Student: The target is PTS sugar transporter subunit IIB from Collinsella aerofaciens: MAKKKVLFVCATGVATSTVVEEKVIEYCKERGIDADFDQRNVASIAQIGEDFDLIVSTCQVTSQVSTPIVNGLPILTGFGDAAVYAKIAEILTA

The starting antibody Fv, numbered sequentially along each chain, is: VH: QVQLVQSGAEVKKPGASVKVSCKASGYNFTYYSMHWVRQAPGQRPEWMGWINPENNNTKYSQKFQDRVNLTRDTSASTVFMELINLRFEDTAIYYCIRIGYEYPWGQGTLVTVSS VL: EIVLTQSPLSLPVTLGQPASISCRSSQDLTDDYGESRLNWFQQRPGQSPRRLIYKASERFSGVPDRFSGSGSGTDFTLRISRVEAEDIGVYYCMQSLQQLKTFGQGTRLEIK

Tutor: All structures and binding effects here are computed estimates, and none has been checked by experiment.

Student: What does light K101Y, in CDR-L3, do?

Tutor: Predicted affinity is about the same. The lysine forms a salt bridge with target E50, whereas the tyrosine lies against E50 and hydrogen-bonds to it. Light Q99 switches its hydrogen bond from the target Q64 backbone to E50, and heavy Y101 loses its backbone bond to E50. These exchanges may roughly cancel, and the starting design remains the incumbent.

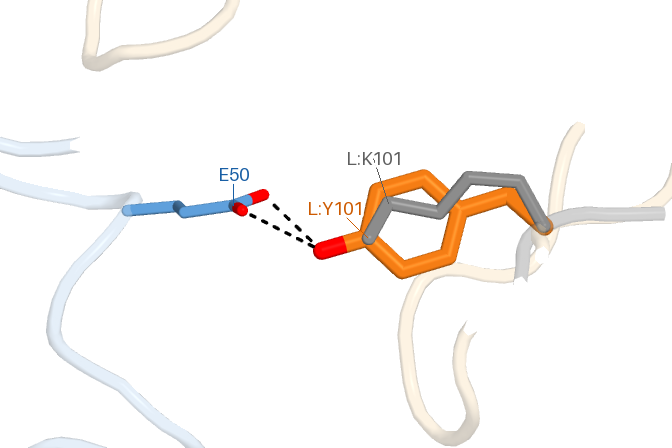
Light K101Y beside target E50, with the old side chain gray, the new one orange and target residues blue. In every panel, a dashed line is a polar contact in that particular model; the discussion ignores those that don't recur across predictions.

Student: And light K55Y, in CDR-L2?

Tutor: It underperforms in silico by a large margin. The lysine only grazes target D51, and with tyrosine the complex cannot be modeled reliably. A bulky neutral ring may fit poorly beside that acid, but the slight original contact does not explain so large a drop.

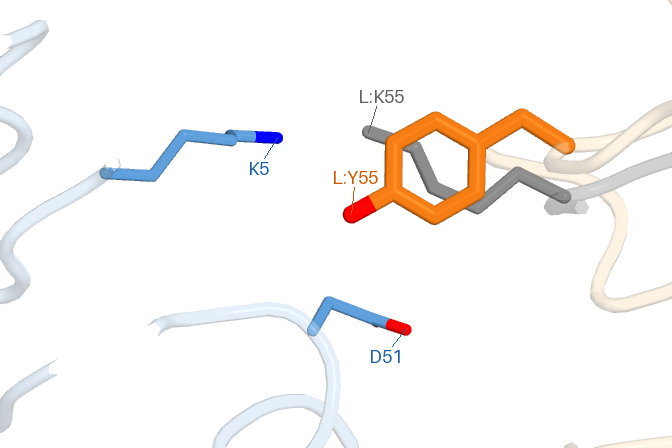
Light K55Y with target K5 and D51.

Student: What about heavy H35V, in CDR-H1?

Tutor: That swap is computed to be unfavorable. The histidine hydrogen-bonds to S66 in a target loop, which a valine side chain cannot do. Losing that bond is a plausible cause, though the valine design's placement is too uncertain to read new contacts from.

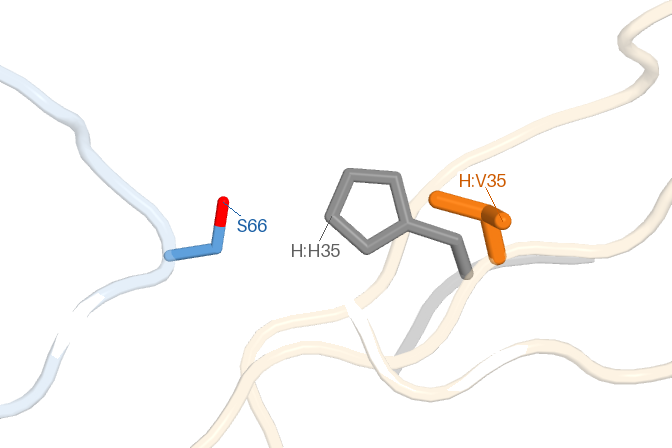
Heavy H35V with target S66.

Student: How does heavy Y101R, in CDR-H3, fare?

Tutor: Predicted affinity is higher, and this design becomes the incumbent. The tyrosine rests against target K5, D51, F52 and D53. Arginine keeps those contacts while adding a salt bridge to D53 and a hydrogen bond to the target K3 backbone. Its long stem can still pack, and its charged tip suits the acid. That apparently outweighs losing both this position's backbone bond to target E50 and heavy I99's contact with E50.

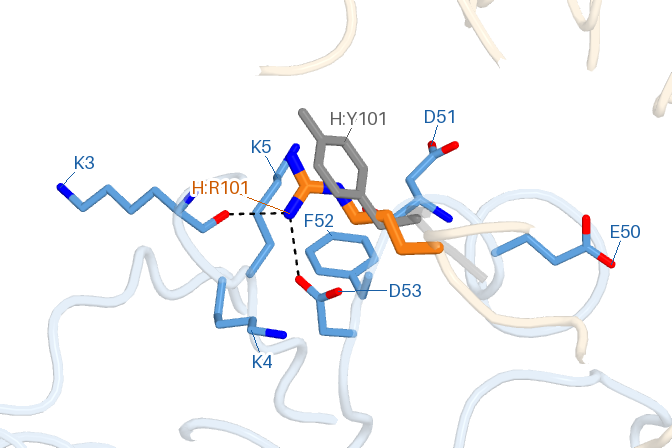
Heavy Y101R among target K3, K5, E50, D51, F52 and D53.

Student: With that arginine in place, what does heavy Y31P do?

Tutor: It underperforms the incumbent in silico. This CDR-H1 tyrosine lies along a target helix at K87, E90 and I91, hydrogen-bonding to E90. Proline touches only target P68. Heavy E54 gains a salt bridge to target K87, while light D32 loses a hydrogen bond to target Q47. Giving up the ring's reach and its polar tip is the likely cost.

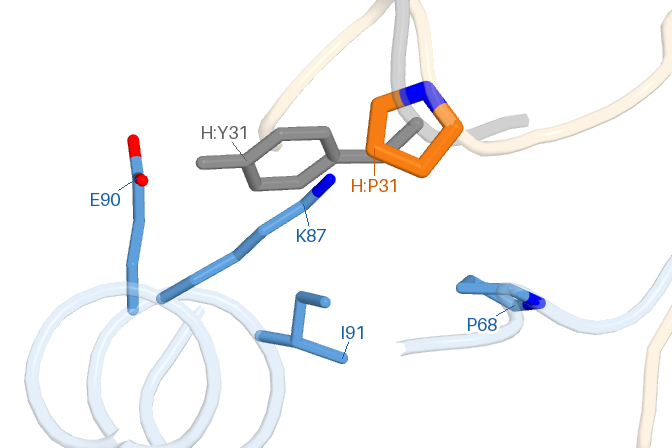
Heavy Y31P with target P68, K87, E90 and I91.

Student: And next door, heavy Y32F?

Tutor: Predicted affinity is lower. The tyrosine sits against target P68, and phenylalanine keeps that contact and also reaches I91. Elsewhere, heavy N28 meets target E90, heavy W50 meets target V65, and heavy E54 forms a salt bridge with target K87. These added contacts do not explain the decline, and the missing hydroxyl has no evident bonding partner on the target.

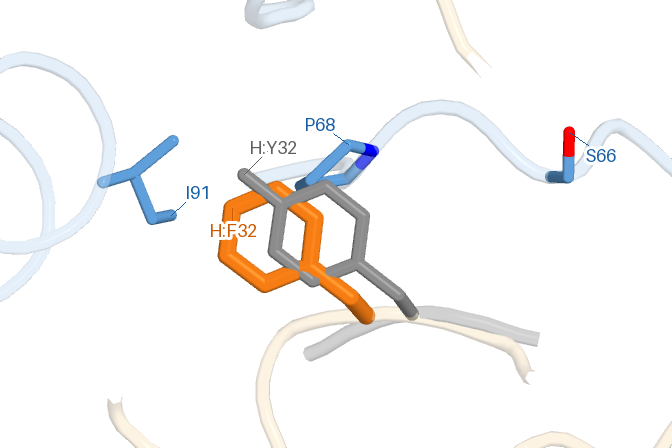
Heavy Y32F near target S66, P68 and I91.

Student: What happens with light S61A, in CDR-L2?

Tutor: The swap is computed to be neutral. Serine and alanine both just brush A2 near the target's N-terminus, so the hydroxyl seems to matter little at this edge. The incumbent keeps serine.

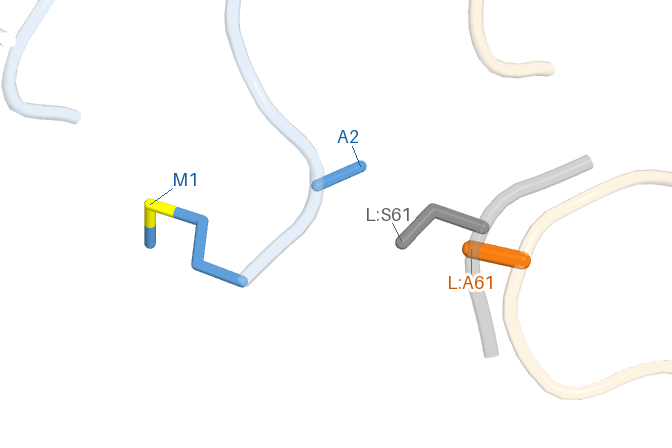
Light S61A near target M1 and A2.

Student: And light Y33F, in CDR-L1?

Tutor: It performs on a par with the incumbent in silico and is not kept. The tyrosine covers S44, Q47 and I48 on a target helix and hydrogen-bonds to the S44 backbone. Phenylalanine retains only the packing against S44 and I48, and light D32 loses a hydrogen bond to Q47. The ring itself may supply most of what this position offers.

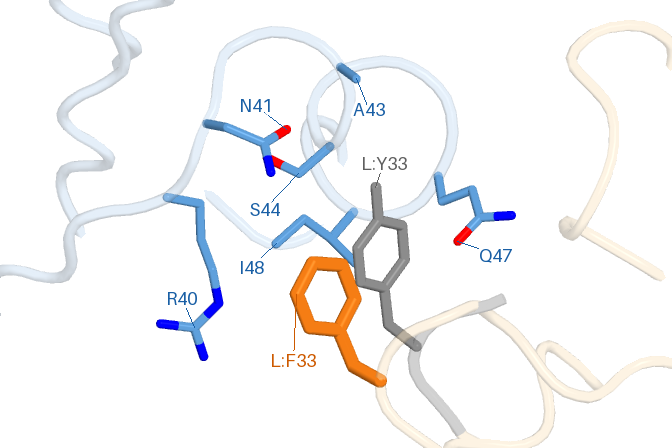
Light Y33F with target S44, Q47 and I48.

Student: What about heavy I99V, in CDR-H3?

Tutor: That is computed to be favorable, so the incumbent now carries heavy Y101R/I99V. Both side chains rest against target S66, and the contacts offer no explanation for the gain. Valine is branched like isoleucine but one carbon smaller, so it may simply fit more comfortably.

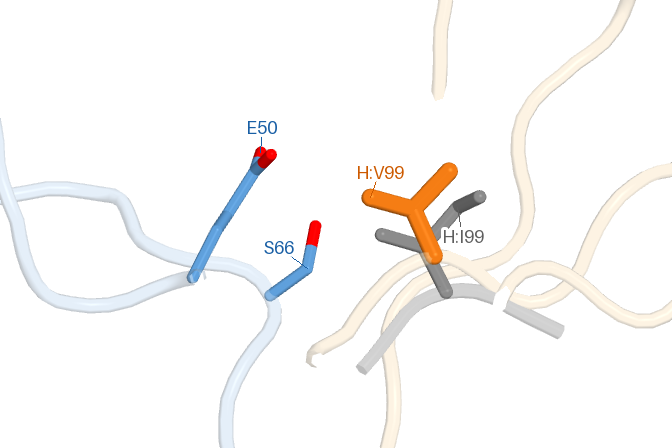
Heavy I99V with target E50 and S66.

Student: How does heavy N57S, in CDR-H2, compare?

Tutor: Predicted affinity is essentially unchanged, and asparagine stays. It only skims target Q64, and the shorter serine has no consistent contact with the target. There seems to be little to lose here.

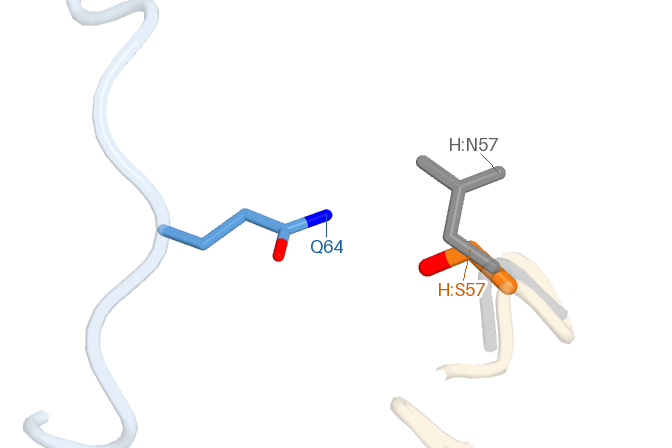
Heavy N57S near target Q64.

Student: What does heavy R101W do?

Tutor: Predicted affinity is far lower. Tryptophan still lies against target K5, D51 and D53, but it gives up the D53 salt bridge, the K3 backbone bond and the F52 contact. Light Y33 also loses its bond to the target S44 backbone. Since arginine beats both tyrosine and tryptophan, this site probably prefers a flexible, positive hydrogen-bond donor to an aromatic ring.

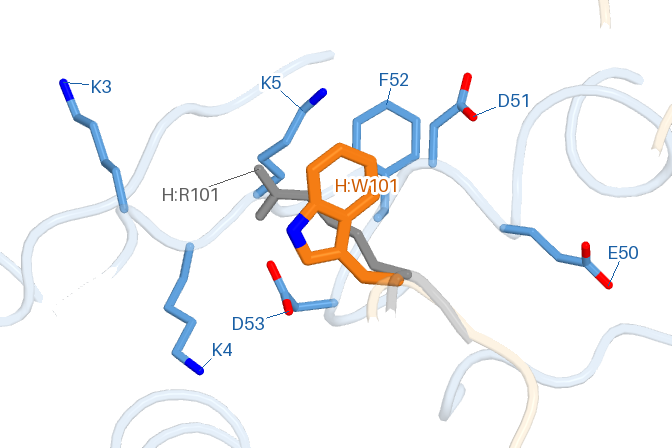
Heavy R101W among target K3, K5, D51, F52 and D53.

Student: And light Q99F, in CDR-L3?

Tutor: It comes out level in silico, so the incumbent stands. Glutamine hydrogen-bonds to the target Q64 backbone, while phenylalanine leans on Q64 and V65 instead. Light D32 also loses a hydrogen bond to target Q47. The new packing may just offset the lost polar contacts.

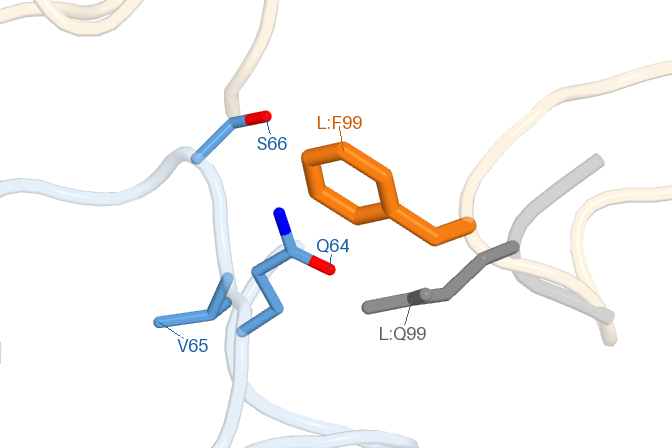
Light Q99F beside target Q64, V65 and S66.

Student: What about light R37K, in CDR-L1?

Tutor: The computed effect is negligible, and arginine stays. Both residues form a salt bridge with target D51. Lysine trades arginine's contact with target I48 for a hydrogen bond to the Q47 backbone, and light K55 no longer sits close to the like-charged target K5. The shared positive charge may be what counts, although no neutral residue is tried here.

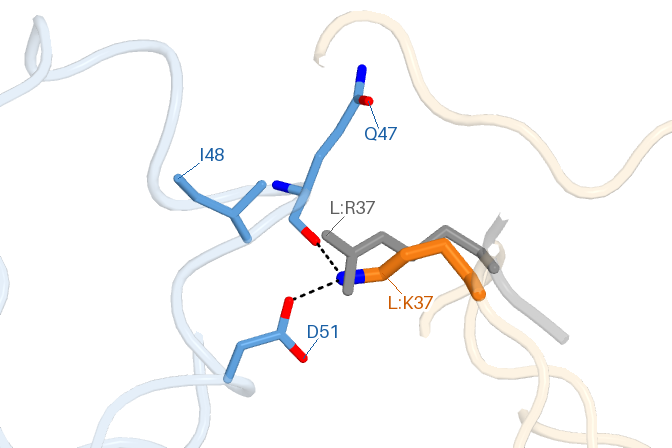
Light R37K with target Q47, I48 and D51.

Student: How does heavy Y103T, in CDR-H3, fare?

Tutor: Predicted affinity hardly moves, and the swap is dropped. Tyrosine hydrogen-bonds to target E50, whereas threonine makes no persistent target contact. Heavy E102 also ends up near the similarly negative target D53. Neither change shows a clear cost, which suggests that this bond to E50 is dispensable.

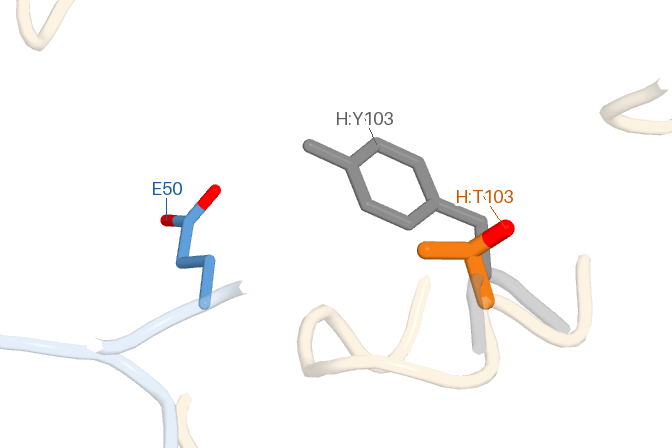
Heavy Y103T near target E50.

Student: And heavy S33F, in CDR-H1?

Tutor: It outperforms the incumbent in silico and takes its place. Serine touches only target S66, while phenylalanine spreads across Q64, V65 and S66. The broad ring probably covers loop surface that the small serine leaves unused, including the nonpolar V65.

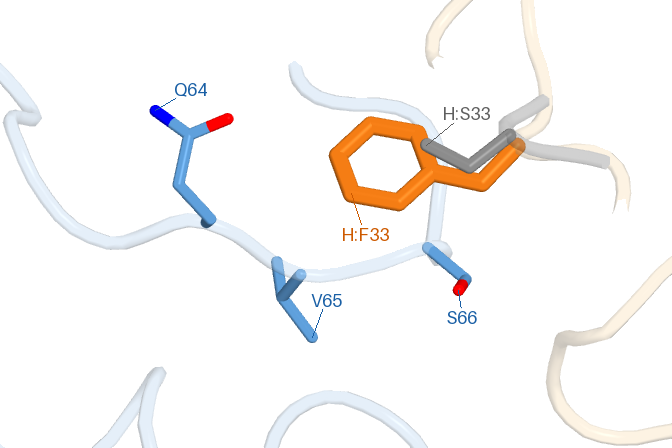
Heavy S33F against target Q64, V65 and S66.

Student: Which design is best overall?

Tutor: The one carrying heavy S33F/I99V/Y101R, with the light chain unchanged. Its predicted affinity is far higher than the starting design's, and its interface is modeled with confidence.

Its sequence is: VH: QVQLVQSGAEVKKPGASVKVSCKASGYNFTYYFMHWVRQAPGQRPEWMGWINPENNNTKYSQKFQDRVNLTRDTSASTVFMELINLRFEDTAIYYCIRVGREYPWGQGTLVTVSS VL: EIVLTQSPLSLPVTLGQPASISCRSSQDLTDDYGESRLNWFQQRPGQSPRRLIYKASERFSGVPDRFSGSGSGTDFTLRISRVEAEDIGVYYCMQSLQQLKTFGQGTRLEIK

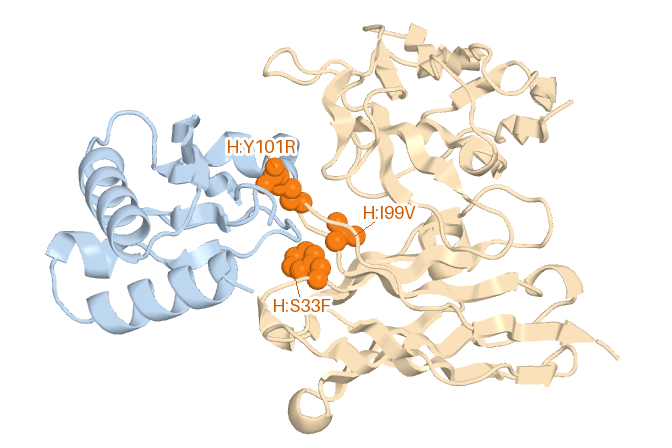
The final complex, with the target pale blue, the binder pale orange and the side chains that differ from the start as orange spheres.

Student: So what does this target want from a binder?

Tutor: The predictions favor positive side chains facing its acidic stretch, above all arginine at heavy 101, reaching target D53 and the K3 backbone. Either arginine or lysine serves at light 37, opposite target D51. Along the target loop from Q64 to P68, they favor phenylalanine at heavy 33, a compact valine at heavy 99, a hydrogen-bonding histidine at heavy 35 and tyrosine at heavy 32. Heavy 31 does better as a tyrosine spanning the target helix around E90.

There is more latitude at light 33, where either ring tried will do, and at light 61, 99 and 101 and heavy 57 and 103. The predictions argue against aromatics at heavy 101, especially tryptophan, and against tyrosine in place of light K55. They also disfavor proline at heavy 31, phenylalanine at heavy 32 and valine at heavy 35.